Interviewer: What chemical problem does this site on a Pseudomonadota glutathione transferase pose?

Designer: A binder must cover greasy phenylalanines and methionines spread across helices and loops, while accommodating the polar groups among them. All structures and binding outcomes here are computed predictions, not laboratory measurements.

Interviewer: The target sequence is: MIIYGARVSPFVRKVIVFAAEKELAVEVKPGGFGQGGEIFAQASPFGKIPAFQDGDFLISDSSAIITYMDAVQPEPNLIPLEPKARARTIWYEEFGDTIVQAAGAAIFFNRVVAPLMGMPQDLAAAEKAEAEALPRVLDYIEKTLPDSGFLVEDRFTLADIAVVCPLMNVGYCDTVQIADRWPKVGQWMERMRARPSFAAALEIEIPQIEKMKDKLK

The starting design, a 92-residue minibinder, is: KESKKEQFLRRLAEFLSQFSGNSDDVDNFDIILSDDPDTFVKMLLSVVKSNPDAFLEVFFALIDLTDDDDDDDDVIDEILEFFRSMVKRVLQ

A model of the two together, with the target as the first chain:
């Protein structure tokens, strides 16, 4: 199994972590932005990352890839079978991929990417997201997170993977101290980071990000 | 022979062509970059403004140039300096 994309992408990380939790052996290769050749172009006809290959099977979209991996390796169960919990898990995946990602994107772009690439920083947009959009998302998670410390079924599921991934990119910024205002979210994120699946992914990505951040004056 | 910096800039031109609706403009963007770099950078900044998530893919591709080879680190520095100097000039 081959995942095509950049490890720092929260969507690529979601797939890498899901595969690791399923004990699926995967290789990660560059893809997107003119990389990955004809195989990537066939797997991802619109150029999106991640893309995926398993033998002659080619597909893109992180949720589609995860759906395939879950069917190939049903155990451990990460997408609940009970209808309400299953729907709630997919709702959280969409929440992570859209609402949480959008809340963090203005911060990550303007505080990390723009200064590195010499692009215009919209600090007002970053500050507004830090004051409004991100707190709204974190308030919801803090209120909704059960005492078990998992979002769905009192156990680790795709919901936890999908929601924490975009928040990890916010964590590469020198920004909001989540644990100070959102102690349940902070503890939950630390538990996710401590899982072998996340720890292995972060062992690779953190040096890549830090090398780039060291290029700021 | 084409440098890693030139390869990255050609991929960037191909990326930007998706927003112009013509994927054959890659060779035209190479010519535009040499003859009218300010227009190329203004197009880039327009894409950043309208599609910031798409521009994150450019940043992720730049990170993928990192490996154990010190020559790749120098290429990253050259690309970053290119962006900084060109964007600064256009935004004056």

The first trial puts aspartate in place of the binder's Glu57, which grazes target Phe33 and Gly47. Which way does binding move?

Designer: Neither way, by prediction, so the start remains the running best. Aspartate brushes the same residues and target Ile49. Shortening such a loosely engaged acid probably costs little.

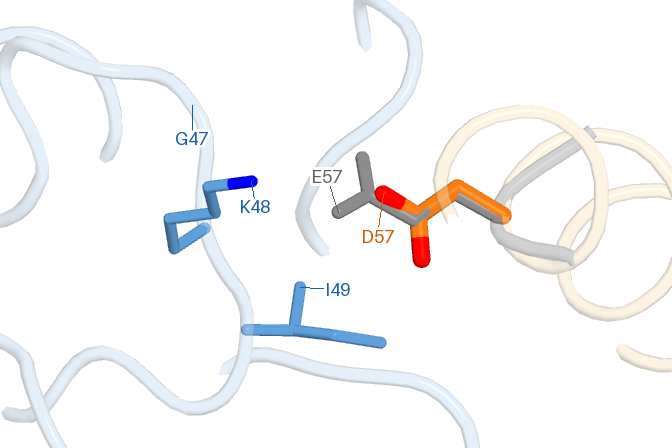
Aspartate in place of Glu57 appears with target Gly47, Lys48 and Ile49, the old side chain gray, the new orange and the target's residues blue. Throughout, dashed lines are the polar contacts of just the one model drawn; only those that persist from model to model count as bonds in the text.

Interviewer: How would you sum up tyrosine in place of Phe8, which rests against target Phe33 from the binder's first helix?

Designer: Predicted binding is unaltered, so phenylalanine stays. Tyrosine keeps that contact, and its hydroxyl apparently adds nothing useful.

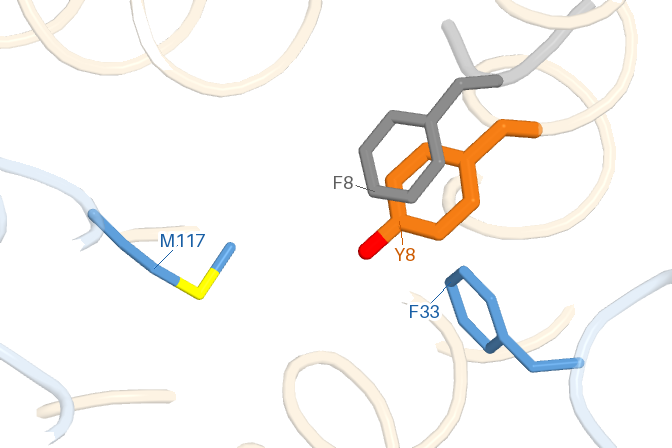
Tyrosine in place of Phe8 is shown with target Phe33 and Met117.

Interviewer: Take phenylalanine in place of both Asp64 and Ile76, with glutamate in place of Asp67. On the target, Asp64 touches Ala6, Ile76 touches Met212 and Lys215, and Asp67 grazes Lys211. Better or worse?

Designer: Predicted to be worse, and dropped. The variant cannot be placed reliably on the target, so contacts offer no explanation.

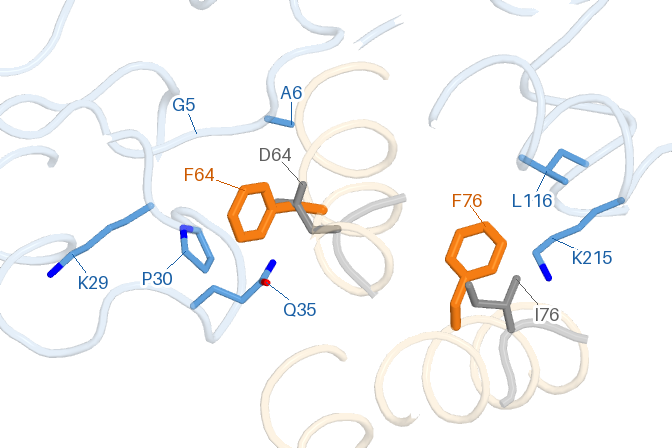
Phenylalanines in place of Asp64 and Ile76 appear with target residues including Ala6, Leu116 and Lys215.

Interviewer: What comes of isoleucine in place of Leu56, which meets target Phe108 and Val113 from the fourth helix?

Designer: Improvement, as modelled, making this the running best. Isoleucine contacts target Phe108 and Phe109, while binder Phe60 takes over from binder Phe59 against Phe108. Branching nearer the backbone may fit these neighbouring rings better while keeping the patch hydrophobic.

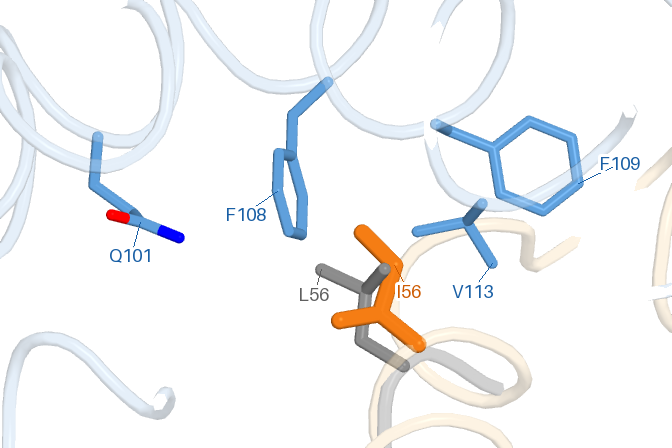
Isoleucine in place of Leu56 is shown with target Phe108, Phe109 and Val113.

Interviewer: Asp73, in the fifth helix, forms salt bridges with target Lys211 and Lys215. Is glutamate in its place worth synthesizing for tighter binding?

Designer: Probably not; predicted binding looks unchanged, and aspartate stays. Glutamate bridges only to Lys211, suggesting that this position need not engage both lysines.

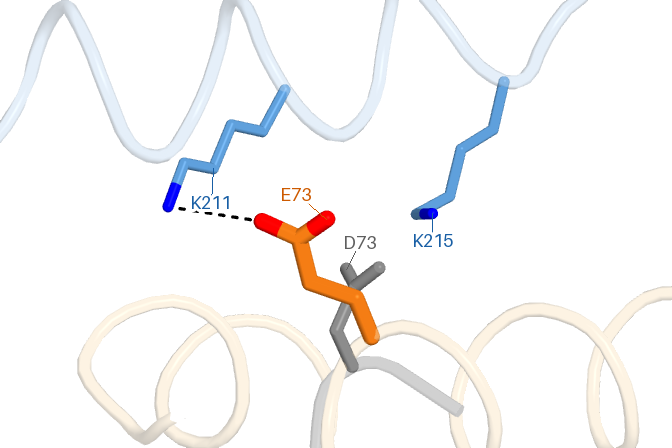
Glutamate in place of Asp73 appears with target Lys211 and Lys215.

Interviewer: Now combine that glutamate with methionine in place of Phe55 and tyrosine in place of Phe60. Phe55 covers target Phe109, Val113, Met117 and Met119; Phe60 covers target Ala6, Val8, Ser9 and Phe108. Does binding shift either way?

Designer: No shift is predicted, and none is kept. Tyrosine trades target Ala6 for Pro10 and hydrogen-bonds to target Asn169. Methionine retains only Phe109, and glutamate pairs with Lys215. A gain at one position might offset a loss at another.

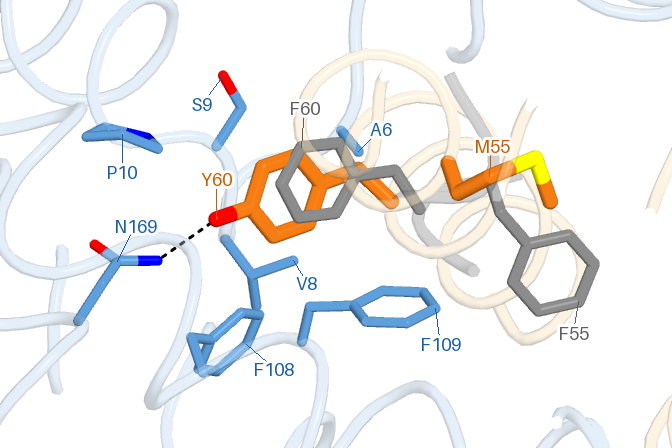
Tyrosine in place of Phe60 and methionine in place of Phe55 appear with target Pro10, Phe108, Phe109 and Asn169.

Interviewer: Next come tyrosine in place of Leu12, serine in place of Asp73 and histidine in place of Phe83. On the target, Leu12 touches Phe33, Asp73 the two lysines, and Phe83 Met117 and Met119. What is the consequence?

Designer: Reduced binding is predicted, so they are set aside. Tyrosine keeps Phe33, serine hydrogen-bonds to Lys215, and histidine hydrogen-bonds to the Met117 backbone but loses Met119. Giving up salt bridges and greasy cover together may be the cost.

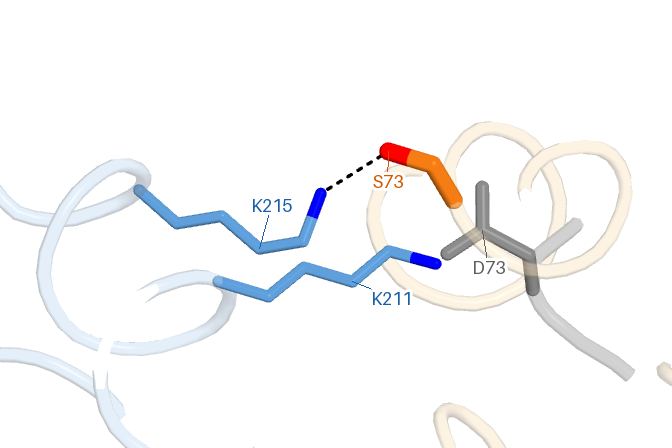
Serine in place of Asp73 is shown with target Lys211 and Lys215.

Interviewer: Consider methionine in place of Arg11, glutamine in place of Pro52 and tyrosine in place of Phe60. Arg11 touches target Phe33 and Gly34, Pro52 target Phe109, and Phe60 the patch around target Val8. Is that worse or better than the running best?

Designer: Far better, by prediction, and all three carry forward. Methionine lies against target Phe33 and Gln35, glutamine keeps Phe109, and tyrosine again hydrogen-bonds to Asn169. That bond may anchor the ring, methionine may suit Phe33, and replacing proline may ease the backbone. None earns sole credit, particularly as the earlier combination containing this tyrosine shows no gain.

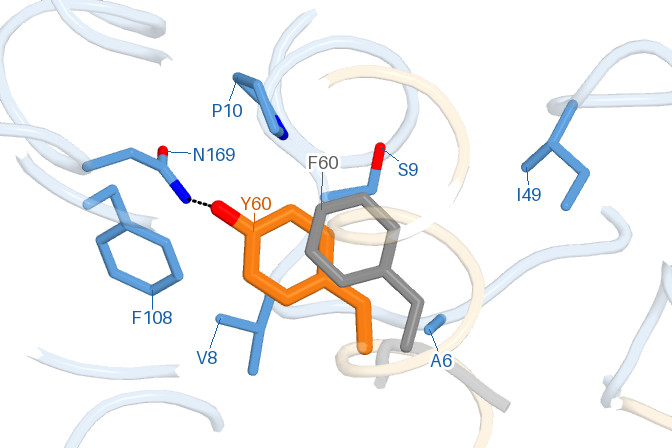
Tyrosine in place of Phe60 appears with target Val8, Ser9, Pro10, Phe108 and Asn169.

Interviewer: Give me a verdict on proline in place of Phe15, isoleucine in place of Phe55 and alanine in place of Ile63. On the target, Phe15 meets Phe33; Phe55 meets Val113, Met117 and Met119; Ile63 meets Gln208, Ile209 and Met212.

Designer: Decline, predicted to be large, so the running best stands. Proline still touches Phe33, isoleucine reaches target Phe109 and Met117, and alanine keeps only Met212. Smaller side chains probably leave hydrophobic surface uncovered, and proline may distort the first helix.

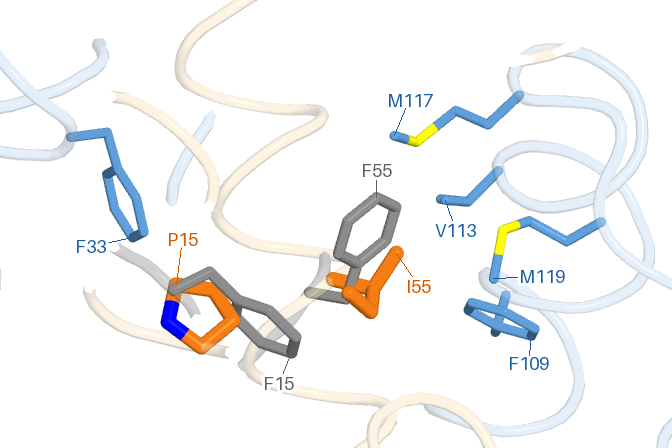
Isoleucine in place of Phe55 and proline in place of Phe15 appear with target Phe33, Phe109 and Met117.

Interviewer: Loop residue Asp67 now hydrogen-bonds to target Gln208. Is asparagine in its place worth making?

Designer: Probably not, since computed binding is about the same, and aspartate remains. Asparagine touches Gln208 without the hydrogen bond, so that bond seems to contribute little.

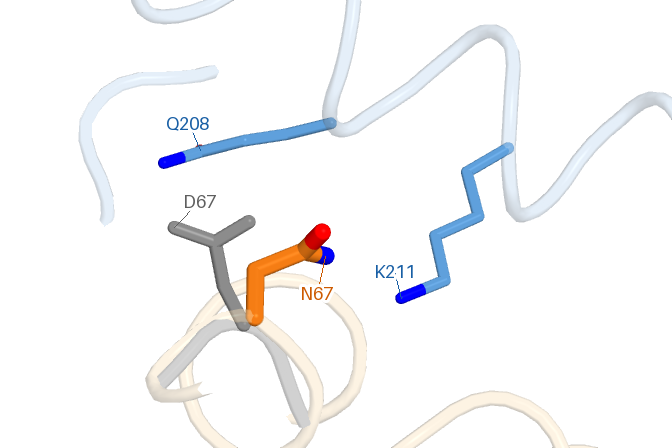
Asparagine in place of Asp67 is shown with target Gln208 and Lys211.

Interviewer: Try glutamate in place of Leu62, serine in place of Asp73 and isoleucine in place of Leu80. Leu62 touches target Met212, Asp73 both target lysines, and Leu80 target Lys215. Which direction does binding take?

Designer: It is predicted to deteriorate sharply, and nothing is kept. No dependable bound arrangement emerges. Putting a charge beside methionine could be costly, but there are no contacts to confirm that.

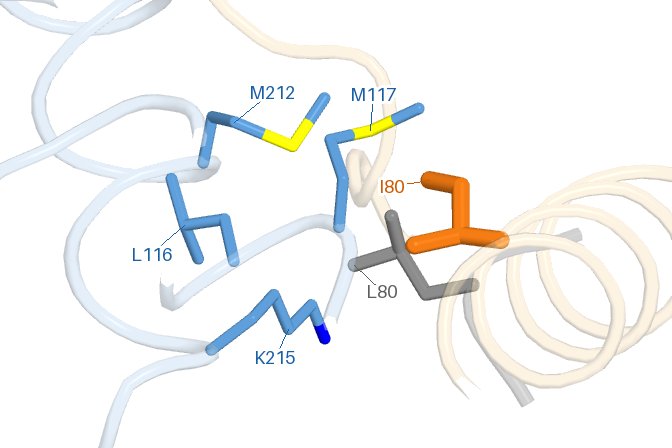
Isoleucine in place of Leu80, overlaid on the earlier design's pose, appears with target Leu116, Met117, Met212 and Lys215.

Interviewer: Glu57 now hydrogen-bonds to target Ser9 and leans on target Phe33. What does aspartate in its place amount to here?

Designer: Unaltered binding in the prediction, so glutamate stays. The shorter acid keeps Phe33 and loses the bond, while binder Ile63 gains target Val8. That bond looks dispensable.

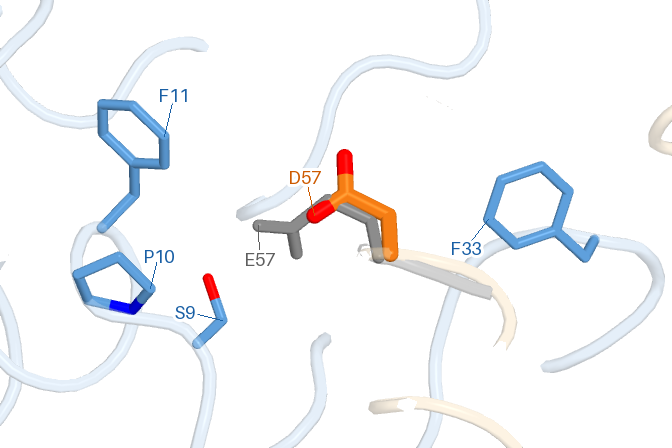
Aspartate in place of Glu57 is shown with target Ser9, Pro10, Phe11 and Phe33.

Interviewer: What about tyrosine in place of that same Glu57, glutamine in place of Arg84 and proline in place of Val87? Arg84 hydrogen-bonds to the target's Leu116 backbone and touches Met117; Val87 skims target Met117 through Met119. Better or worse?

Designer: Far worse, as modelled, and discarded. Tyrosine contacts target Ser9, Phe11 and Ile49, glutamine keeps the backbone bond but loses Met117, and proline makes no lasting contact. Proline may disrupt the fifth helix, though its effect is not isolated.

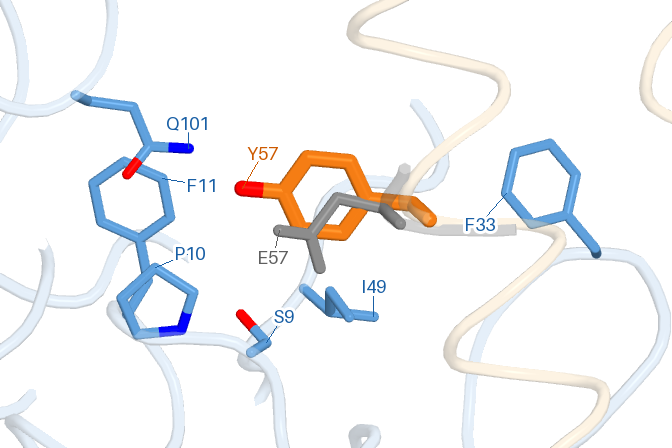
Tyrosine in place of Glu57 appears with target Ser9, Phe11 and Ile49.

Interviewer: Ile56 sits against target Ala105, Phe108 and Phe109. A verdict on arginine in its place?

Designer: Decline, and a steep one by prediction, so isoleucine stays. Arginine holds only Phe108, and binder Phe59 loses target Val112. This lone change suggests that the hydrophobic patch cannot compensate a long, charged side chain for leaving water.

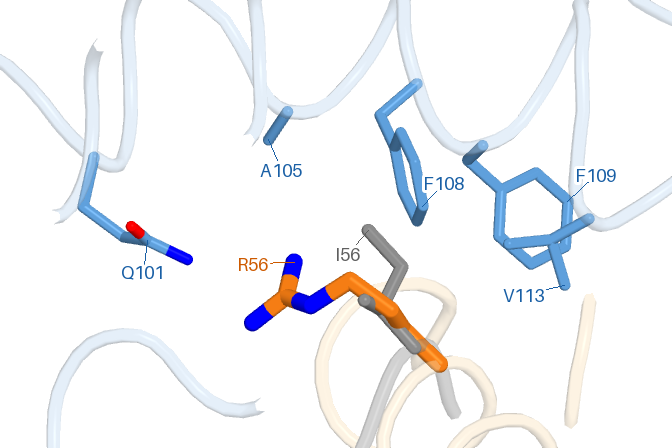
Arginine in place of Ile56 is shown with target Ala105, Phe108 and Phe109.

Interviewer: Take tyrosine in place of Glu14, isoleucine in place of Leu45 and lysine in place of Asp73. On the target, Glu14 touches Phe33 and Gly34, Leu45 touches Met119, and Asp73 bridges to Lys215. Worth synthesizing?

Designer: Probably not; expected binding is similar, and the running best holds. Tyrosine keeps both contacts, isoleucine adds target Pro120, and lysine finds no stable partner. Either the salt bridge matters little or the other changes compensate.

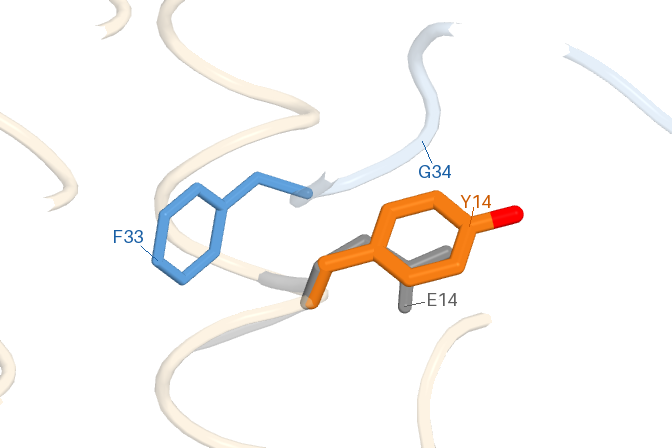
Tyrosine in place of Glu14 appears with target Phe33 and Gly34.

Interviewer: Now glutamate in place of Val58, with tryptophan in place of both Phe59 and Asp67. Val58 touches target Phe33, Asp67 target Gln208, and Phe59 target Phe108, Val112, Val113, Leu116 and Met212. Where does binding go?

Designer: Downward in the prediction, so none carries forward. Trp59 adds target Met117 and Ile209, Trp67 adds target Pro207 and Lys211 but loses the hydrogen bond, and Glu58 stays against Phe33. Pressing a charge onto that ring may outweigh the added contact.

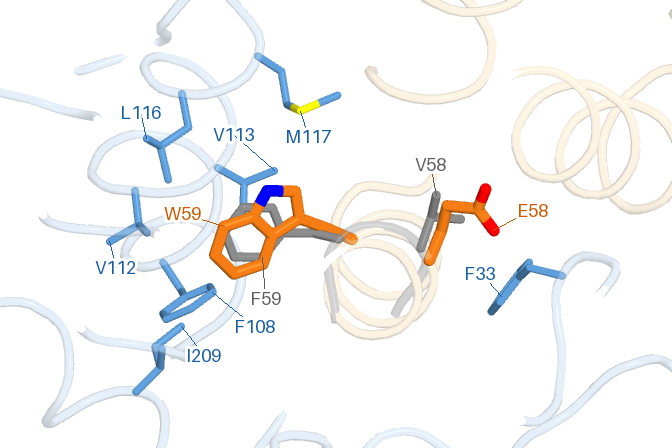
Tryptophan in place of Phe59 and glutamate in place of Val58 appear with target Phe33, Phe108, Met117 and Ile209.

Interviewer: How would you summarise serine in place of Asp69, a loop residue without a consistent target contact?

Designer: Modelled binding is unaltered, and aspartate stays. Serine finds no partner either, presumably because the position lies away from the interface.

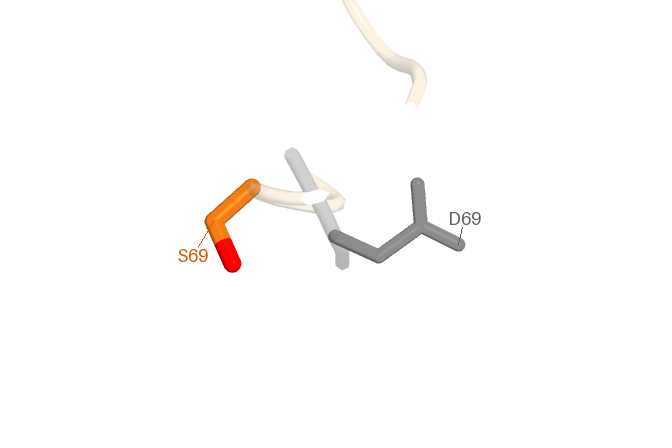
Serine in place of Asp69 is shown with no target residue near enough to draw.

Interviewer: Consider alanine in place of Glu14, phenylalanine in place of Tyr60 and glutamate in place of Val87. On the target, Glu14 touches Phe33 and Gly34, Tyr60 bonds to Asn169, and Val87 skims Met117 through Met119. Worse or better than the running best?

Designer: Predicted to be far worse, and not kept. Alanine retains only Phe33, phenylalanine preserves the ring's contacts without the Asn169 bond, and glutamate touches target Gly118. Binder Arg84 also loses its bond to target Leu116. The missing hydrogen bonds may matter, but blame cannot be divided among the changes.

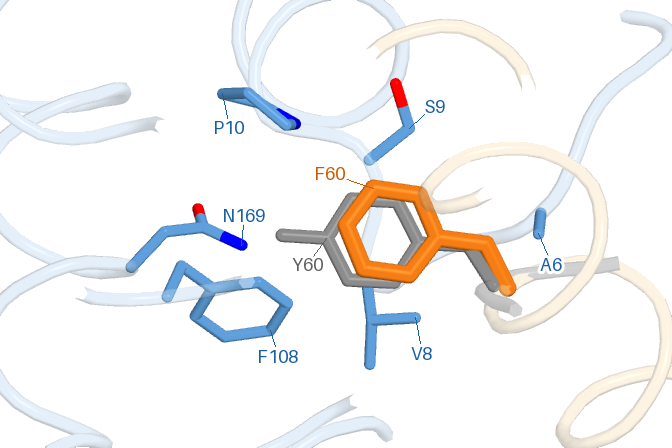
Phenylalanine in place of Tyr60 appears with target Val8, Ser9, Pro10, Phe108 and Asn169.

Interviewer: Which design is best overall?

Designer: The one with methionine in place of Arg11, glutamine in place of Pro52, isoleucine in place of Leu56 and tyrosine in place of Phe60. It is predicted to bind far better than the start, with a confidently modelled interface.

Its sequence is: KESKKEQFLRMLAEFLSQFSGNSDDVDNFDIILSDDPDTFVKMLLSVVKSNQDAFIEVFYALIDLTDDDDDDDDVIDEILEFFRSMVKRVLQ

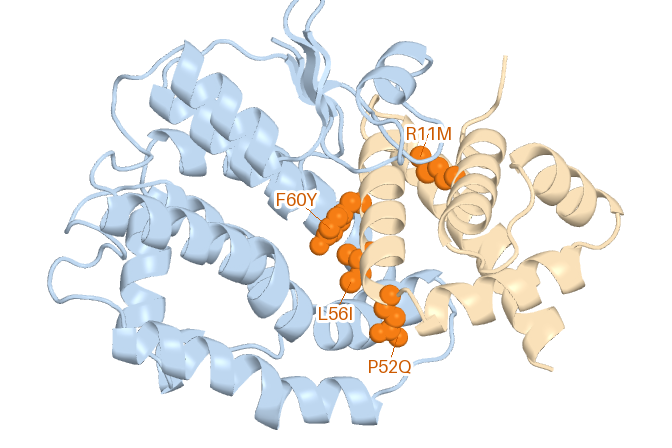
The whole complex shows the target in pale blue and the binder in pale orange, with side chains that differ from the start as orange spheres.

Interviewer: What does this target want from a binder?

Designer: The predictions favor a largely hydrophobic fourth helix at the centre. The clearest preference is for isoleucine at binder position 56, against target Phe108 and Phe109. Binder Phe55, Phe59 and Ile63 extend that cover across target Val113, Met117 and Met212. Tyrosine at 60 offers both a ring and a hydroxyl for target Asn169, although its support comes only from combined changes.

Around that core, binder Met11, Phe15 and Val58 surround target Phe33, and binder Phe83 covers target Met117 and Met119. At the edge, binder Arg84 bonds to the target backbone, and binder Asp73 and Asp77 pair with target Lys215. Conservative changes at binder positions 57, 67 and 73 make little predicted difference.

Above all, the predictions favor avoiding arginine at 56. More tentatively, because the changes come in groups, they argue against acids at 58 and 62, prolines at helical positions 15 and 87, and shrinking several hydrophobic contacts at once.